Side-chain swaps in a nanobody directed at a Microviridae nonstructural protein

The target was a nonstructural protein from unclassified Microviridae, or possibly one domain of it: MEPQRKGIYAVRDLVADYILSGLIMENTDAPAIRAFHDALANPQSMLAQHPKDYVLLDLGEINLDTGVIIGATPIIIATGSSWLEQKERAEL

The starting binder was a nanobody (VHH) of 122 residues: QVQLQESGGGSVQPGGSLTLSCAASGYTEYIAFMGWFRQAPGKENEGVAAINLHTGITTYADSVKGRFTISRDNAKDTVYLRMNSLKPEDTAIYYCASIGRITPYGWEADYWGQGTQVTVSS

A model of the two together, with the target as the first chain:
Amino acid sequence: MEPQRKGIYAVRDLVADYILSGLIMENTDAPAIRAFHDALANPQSMLAQHPKDYVLLDLGEINLDTGVIIGATPIIIATGSSWLEQKERAEL
Amino acid sequence: QVQLQESGGGSVQPGGSLTLSCAASGYTEYIAFMGWFRQAPGKENEGVAAINLHTGITTYADSVKGRFTISRDNAKDTVYLRMNSLKPEDTAIYYCASIGRITPYGWEADYWGQGTQVTVSS
């Protein structure tokens, strides 16, 4: 049985040059990317107004058995620009 | 569910080149990383190359740097591994994988292809 671990993710505003409030915990990149894409697609969200300004970062992980958090150099795992390209291609 | 289909394996003489392809299908919208692993007889599985499908940033094992290149198509449904200057030590089964997360402890693959044999011998 593997330890219960979760990735820690956050959205970075590239214009404001800071991480938006609220961390996202998910087991893998896929559900974190889905949440990010859903926010980009939601007209009521700030992200939808300027999708290219945002990226999704993997910041590290938390071990849920011990509470230990291990951080790493942030990794961009999705971008608003890439989402726009995918969306525009699908609509052609 | 994600399905991965490799192609391009075969036999080649030392110093030769091969290109492997991996087509991804199914629920692929949320894959950030794809990559290649290999397993030689009697050896442990090792990561060879990975690419971030959103940024294009690539990572390689030290043993293949400068010789192997990972790339993707415009639709980001297919990745390629161009292998140049092949050595007998590169002989292995090569597996395409979707990487569910890159962690401080390594690459955690989610879905695997069936594998394709690469043999480098005179």
């Amino acid at each position: 049985m593997e330890p219960q671990r979760k990735g820690i993710y956050a959205v970075r505003d590239l214009v404001a040059d800071y991480i938006l409030s609220g961390l996202i915990m998910e087991n893998t990149d896929a559900p974190a990317i889905r949440a990010f894409h859903d926010a980009l697609a939601n007209p009521q969200s700030m992200l939808a107004q300027h999708p290219k300004d945002y990226v999704l970062l993997d910041l590290g992980e938390i071990n849920l058995d011990t509470g230990v958090i291990i951080g790493a150099t942030p990794i961009i795992i999705a971008t608003g620009s890439s989402w726009l390209e995918q969306k525009e291609r699908a609509e052609l | 569910q994600v399905q991965l289909q490799e192609s391009g394996g075969g036999s080649v003489q030392p110093g030769g080149s091969l290109t492997l392809s991996c087509a991804a299908s199914g629920y692929t919208e949320y894959i950030a990383f794809m990559g290649w692993f290999r397993q030689a007889p009697g050896k442990e599985n090792e990561g060879v190359a990975a690419i971030n499908l959103h940024t294009g940033i690539t990572t390689y094992a030290d043993s293949v740097k400068g010789r192997f290149t990972i790339s993707r198509d415009n639709a980001k449904d297919t990745v390629y591994l161009r292998m140049n200057s092949l050595k007998p030590e590169d002989t292995a089964i090569y597996y395409c994988a979707s990487i569910g997360r890159i962690t401080p402890y390594g690459w955690e693959a989610d879905y695997w292809g069936q594998g394709t044999q690469v043999t480098v011998s005179s």

The site on the target combined a helical face (D29 to H37), a strand running from I75 to T79, and further strands bearing the acidic D58 and E61. In the starting design, the binder's CDR1 loop lay against the helix and target I77, CDR2 followed target I76 to A78, and CDR3 reached the acidic pair. Residues were numbered sequentially along each chain, without an antibody numbering scheme.

None of these binders was made or assayed, and all structures and binding effects were computed. Each trial applied one or more swaps to the best design so far, called the working design.

Trial 1. H54F, R101S and Y105L were made together. Binder H54 had touched target I77 and A78 and hydrogen-bonded to S82, while binder Y105 had rested on target I70. Binder R101 had lain against target G7, formed salt bridges with D58 and E61, and hydrogen-bonded to Y9 and the G60 backbone. The variant showed greatly reduced predicted binding and was discarded. It could not be placed reliably on the target. Loss of the arginine's polar network was a plausible cause, although the swaps were not separated.

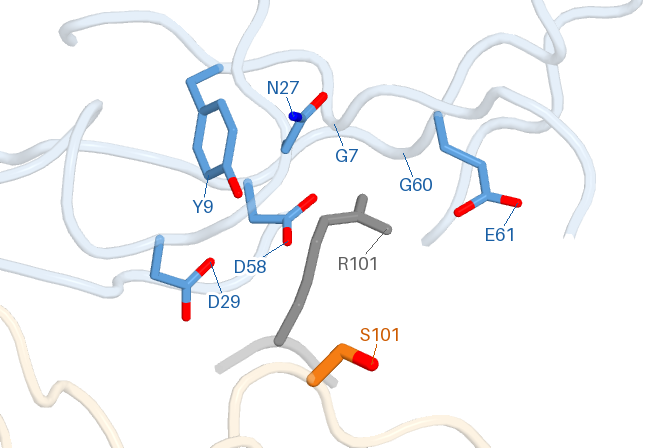
R101S is overlaid on the earlier design's pose near target Y9, D58 and E61, with the old side chain gray, the new one orange and target residues blue. Only one of the repeated predictions is pictured each time, with dashes for its possible hydrogen bonds; the text counts only contacts that most of the models share.

Trial 2. T55E replaced a CDR2 threonine that had leaned on target I76. With this swap on the binder, predicted binding was down against the working design, and threonine stayed. The glutamate still touched I76, but binder H54 no longer sat snugly against target S82, nor binder R101 against target G7. A longer, charged side chain may have suited this hydrophobic spot poorly and shifted the binder.

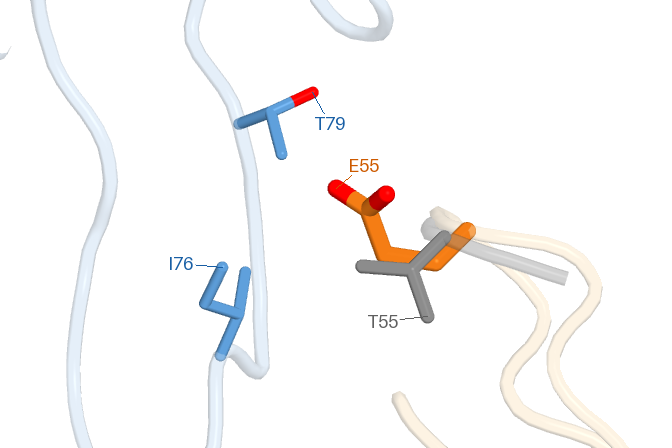
T55E is shown with target I76 and T79.

Trial 3. N52D changed a CDR2 asparagine that had hydrogen-bonded to the backbone of target I76. Under this swap, computed affinity fell steeply, and the variant was dropped. No dependable binding arrangement emerged. Aspartate has nearly the shape of asparagine but is charged and lacks the amide hydrogen-bond donor, so the target backbone probably needed a donor here.

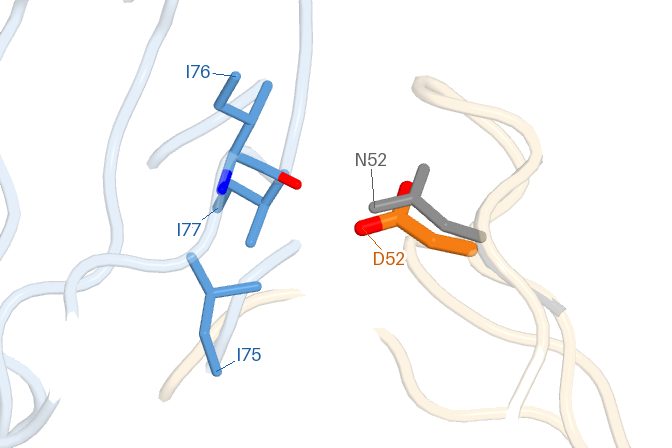
N52D is overlaid on the earlier design's pose beside target I75, I76 and I77.

Trial 4. F33M, N52Y and R101E altered all three binding loops. Binder F33 had touched target I77, N52 had bonded to the target I76 backbone, and R101 had paired with target D58 and E61. Relative to the working design, the variant was predicted to bind far more weakly and was not kept. Its position on the target was uncertain. Glutamate may have been repelled by the acidic pair, and tyrosine may have been too large to replace the asparagine, but no single swap could be blamed.

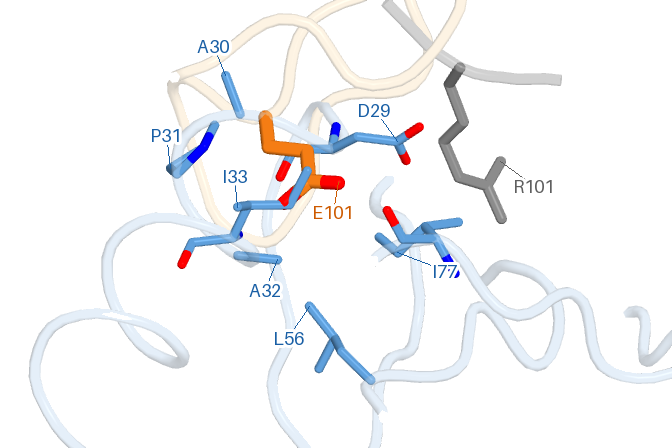
R101E is overlaid on the earlier design's pose, with target D29, A30, I33 and I77 among the residues drawn.

Trial 5. Y105H exchanged the CDR3 tyrosine that had rested on target I70. The variant showed essentially unchanged predicted binding, so the working design stood. The histidine hydrogen-bonded to target E61 in place of the I70 contact, which suggested an even trade of a nonpolar interaction for a polar one.

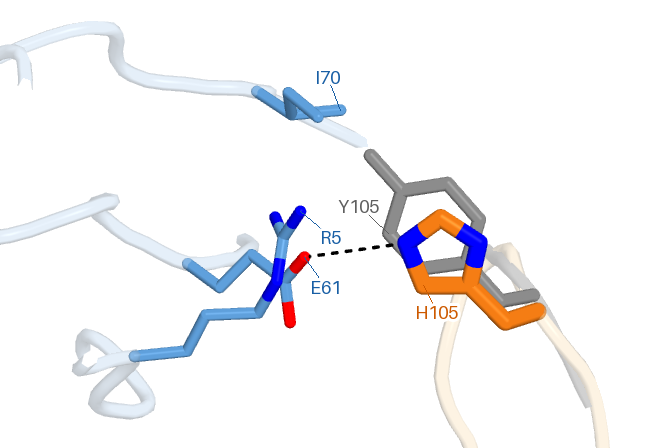
Y105H is shown with target R5, E61 and I70.

Trial 6. Y27D, Y30D and Y105V replaced three binder tyrosines. Y27 had grazed target R34, Y30 had lain across target A30, I33, R34 and H37, and Y105 had touched target I70. With these swaps, modelled binding was sharply down against the working design, and they were discarded. The complex was too uncertain to assign contacts. Removing the broad Y30 ring from the helix was a likely contributor, though the other swaps may also have mattered.

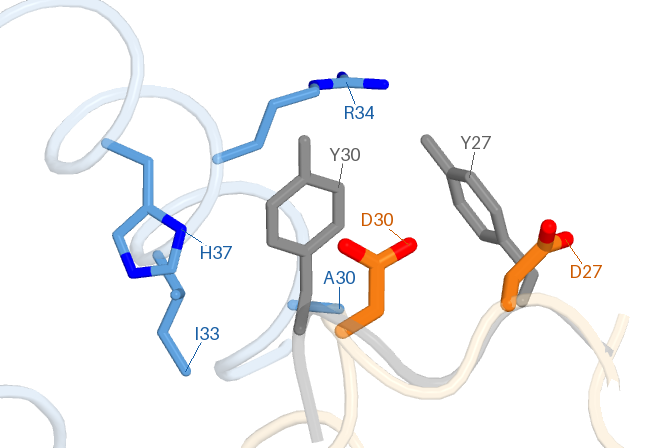
Y30D and Y27D are overlaid on the earlier design's pose by target A30, I33, R34 and H37.

Trial 7. R101Y changed only the arginine that had bridged target D58 and E61 and contacted G7, Y9 and G60. Under this swap, expected affinity dropped by a wide margin, and arginine was retained. The variant found no well-defined placement. Tyrosine can hydrogen-bond but carries no positive charge, and its stiff ring probably could not follow the arginine's path toward the acidic residues.

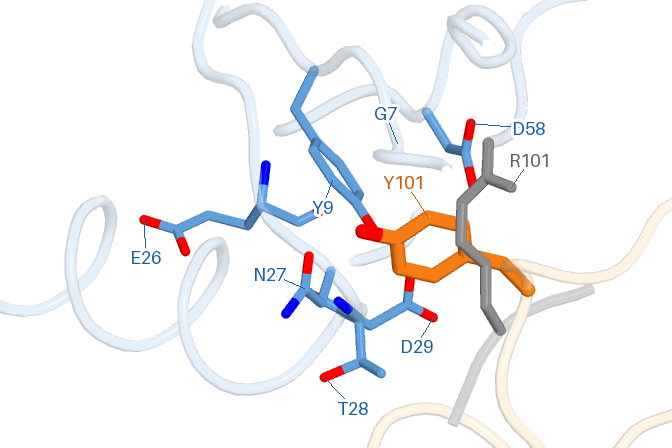
R101Y is overlaid on the earlier design's pose near target G7, Y9, D29 and D58.

Trial 8. T55S removed a methyl group from the binder threonine that had contacted target I76. Compared with the working design, the variant was predicted to bind more weakly and was set aside. The serine made no lasting contact, and binder H54 again lost its close fit against target S82. Together with T55E, this suggested that the position favored a compact side chain with some nonpolar surface.

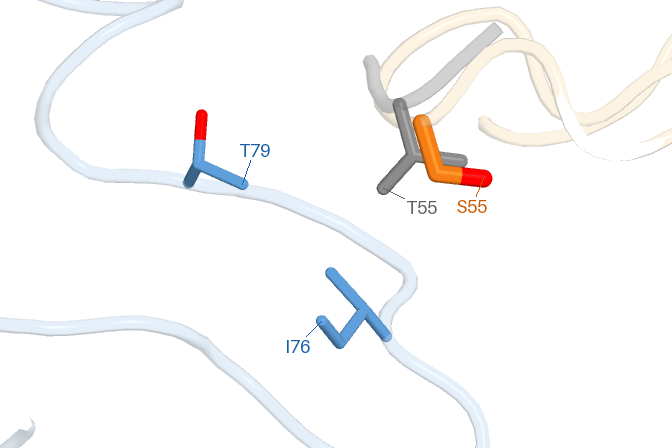
T55S is shown with target I76 and T79.

Trial 9. G100K added a side chain to a CDR3 glycine whose backbone had hydrogen-bonded to that of target D29. The variant showed about the same predicted binding and was not adopted. The lysine preserved the backbone bond and also lay against target T28. There was evidently room for a flexible side chain, although the added contact brought no clear gain.

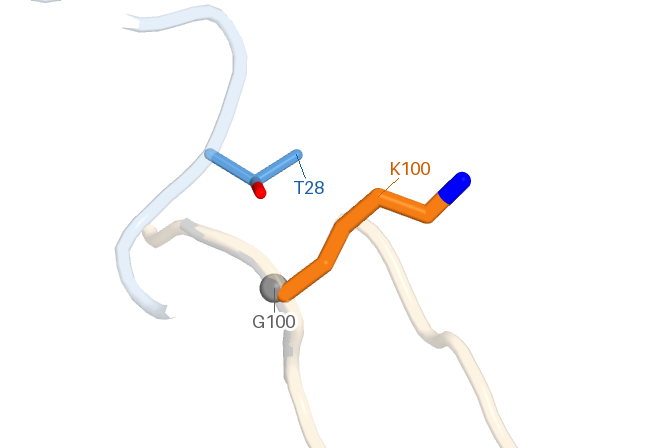
G100K is shown with target T28.

Trial 10. G100F placed an aromatic ring at the same binder position, the backbone partner of target D29. With this swap, computed binding was far down against the working design, and the variant was rejected. It could not be positioned with confidence. Because lysine had been tolerated, the difficulty probably lay in the width and rigidity of the ring, which could not bend away from the target as easily.

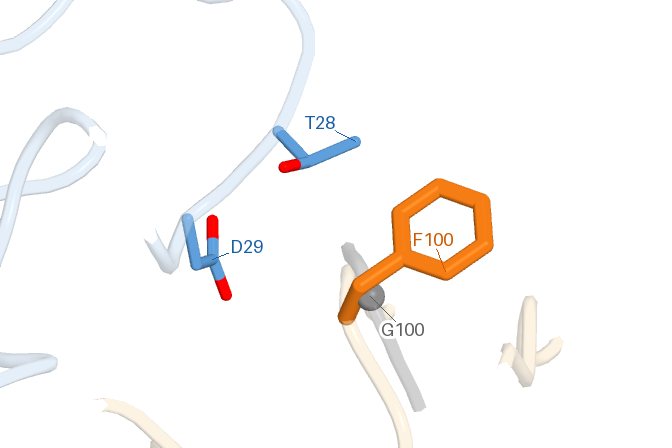
G100F is shown with target T28 and D29.

Trial 11. I102R replaced a CDR3 isoleucine that had only brushed target D58 and I75. Under this swap, predicted affinity went up, and the variant became the working design. The new arginine formed a salt bridge with target D58, hydrogen-bonded to the D58 and T73 backbones, and lay along I75. Binder R101 rearranged, giving up its bonds to target Y9, D58 and G60 while gaining a hydrogen bond to the N27 backbone and close contact with T28 and E61. The gain plausibly arose because each acidic residue now had an arginine of its own.

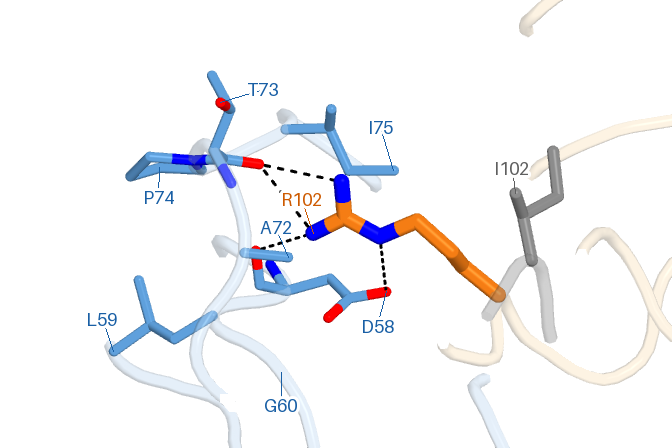
I102R is shown with target D58, T73, I75 and their neighbors.

Trial 12. W107I shrank a CDR3 tryptophan that had rested against target I75. The variant and the working design were predicted to bind about equally, and tryptophan stayed. The isoleucine had no persistent contact with the target, so the tryptophan's contact appeared to contribute little.

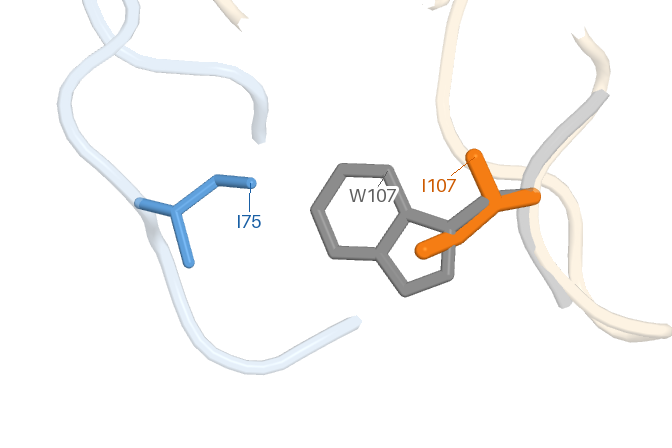
W107I is shown with target I75.

Trial 13. R102K exchanged one positive side chain for another where the binder had engaged target D58, T73 and I75. The variant showed reduced predicted binding and was dropped. The lysine only just reached D58. Binder R101 returned to target Y9 and D58 and touched D29, but lost its N27 bond and its close fit against E61. Binder P104 also lost contact with target E61. Charge alone thus seemed insufficient, probably because arginine's flat guanidinium group can donate hydrogen bonds to several partners at once.

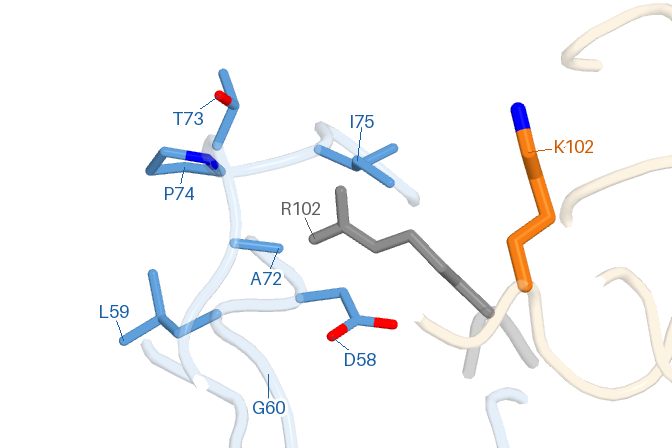
R102K is shown with target D58, T73, I75 and their neighbors.

Trial 14. Y30I, G100S and R102P were combined. Binder Y30 had covered the target helix, G100 had bonded to the target D29 backbone, and R102 had held target D58, T73 and I75. With these swaps, modelled binding was steeply down against the working design, and none was kept. No trustworthy complex was obtained. Proline removed the arginine's charge and may have distorted CDR3, while isoleucine offered the helix less surface, but their shares of the loss were unknown.

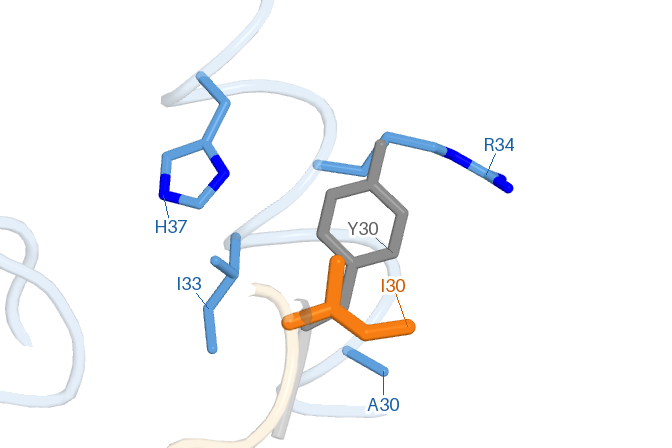
Y30I is shown with target A30, I33, R34 and H37.

Trial 15. Y105R replaced a binder tyrosine that by this stage had no consistent target contact. Under this swap, computed affinity rose, and the variant became the working design. The arginine formed a salt bridge with target E61 and lay against target R5, bringing two positive charges close together. Attraction to E61 apparently outweighed that repulsion. Histidine had reached the same glutamate without benefit, perhaps because it was largely uncharged, though that trial preceded I102R.

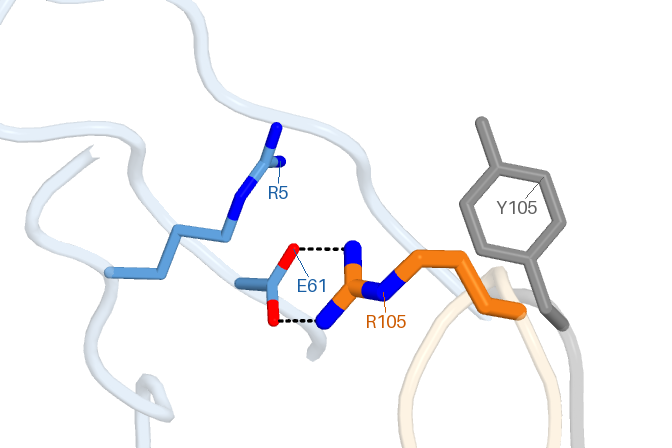
Y105R is shown with target R5 and E61.

Trial 16. F33I, H54I and G100A were made together. Binder F33 had touched target I75 and I77. Binder H54 had contacted target I77, A78 and S82, with hydrogen bonds to S82 and the I77 backbone, and binder G100 had bonded to the target D29 backbone. The variant was predicted to bind more tightly than the working design and replaced it. Binder I33 made no sustained contact, while I54 stayed against target I77 and A78 without the hydrogen bonds. Binder A100 kept the backbone bond and added contact with target T28. A better nonpolar fit at 54 or 100 may have helped, but the contacts did not clearly explain the gain, and no swap was isolated.

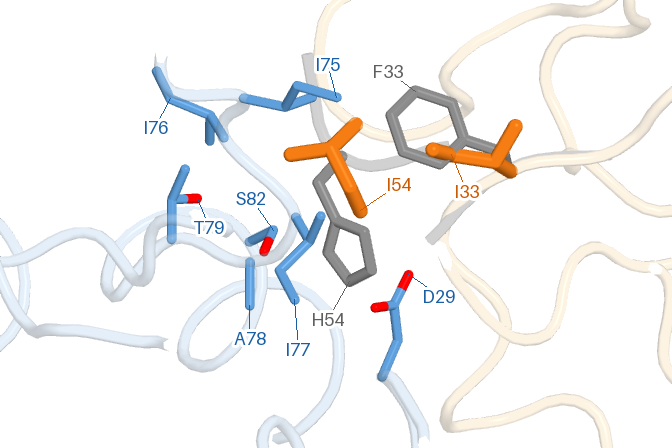
H54I and F33I are shown with target D29, I75 to T79, and S82.

Trial 17. E29D, Y30A and I99L were combined. Binder E29 had skimmed target H37 and Q86, Y30 had spanned target A30, I33, R34 and H37, and I99 had lightly touched target D29. The variant showed much weaker predicted binding and was discarded. The alanine reached only target A30 and I33, the aspartate remained marginal, and the leucine had no stable contact. Binder R101 also lost its close fit against target G7 and E61. Loss of the tyrosine ring was the likeliest cause, although it was not tested alone.

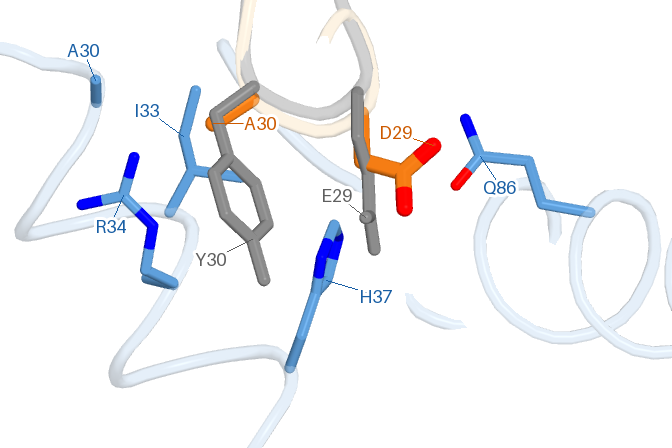
Y30A and E29D are shown with target A30, I33, R34, H37 and Q86.

Trial 18. E29Q neutralized the binder glutamate that had skimmed target H37 and Q86. With this swap, predicted binding was about level with the working design, which was retained. The glutamine made only glancing contact with H37, suggesting that charge mattered little at this edge of the site.

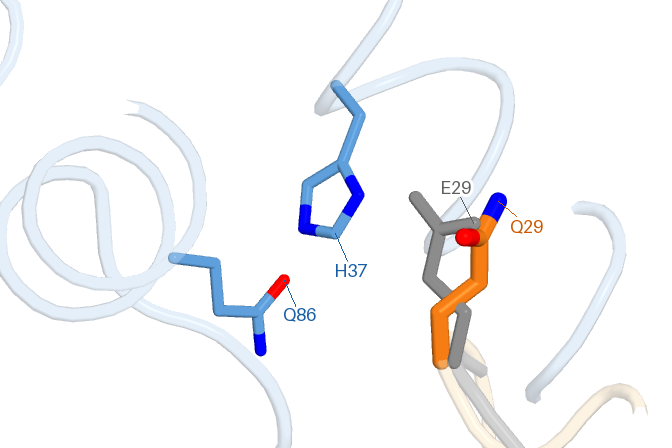
E29Q is shown with target H37 and Q86.

The best design overall came from trial 16. It carried F33I, H54I, G100A, I102R and Y105R, and was predicted to bind far better than the starting nanobody.

Its sequence was: QVQLQESGGGSVQPGGSLTLSCAASGYTEYIAIMGWFRQAPGKENEGVAAINLITGITTYADSVKGRFTISRDNAKDTVYLRMNSLKPEDTAIYYCASIARRTPRGWEADYWGQGTQVTVSS

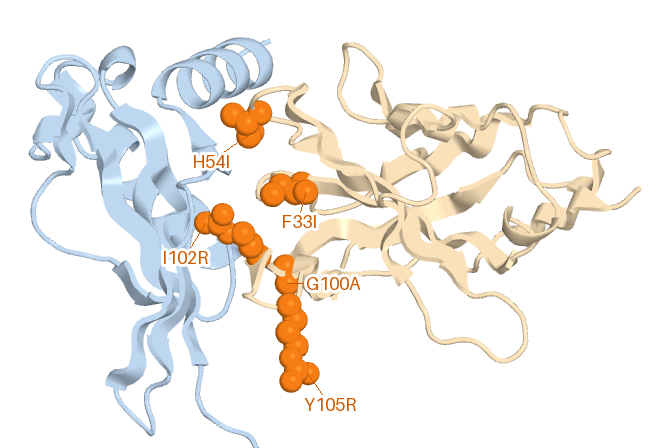
The final complex is shown with the target pale blue, the binder pale orange, and side chains that differ from the start as orange spheres.

Overall, the predictions favored a binder that met the target's acidic patch with CDR3 arginines: R101 toward target E61, and R102 toward target D58 and the nearby backbone. Arginine was also favored at binder position 105, although its salt bridge was not among the final design's contacts. Elsewhere they favored a broad aromatic side chain at binder position 30 against the helix (inferred only from combined swaps), an amide at 52 for the target I76 backbone, and threonine at 55 against the I76 side chain. Isoleucine at 54 and alanine at 100 were compatible with improved predicted binding, while binder positions 29 and 107 tolerated the single swaps tried. The predictions disfavored acidic residues at 52 or 55, serine at 55, aromatic rings at 100 or 101, and lysine in place of arginine at 102.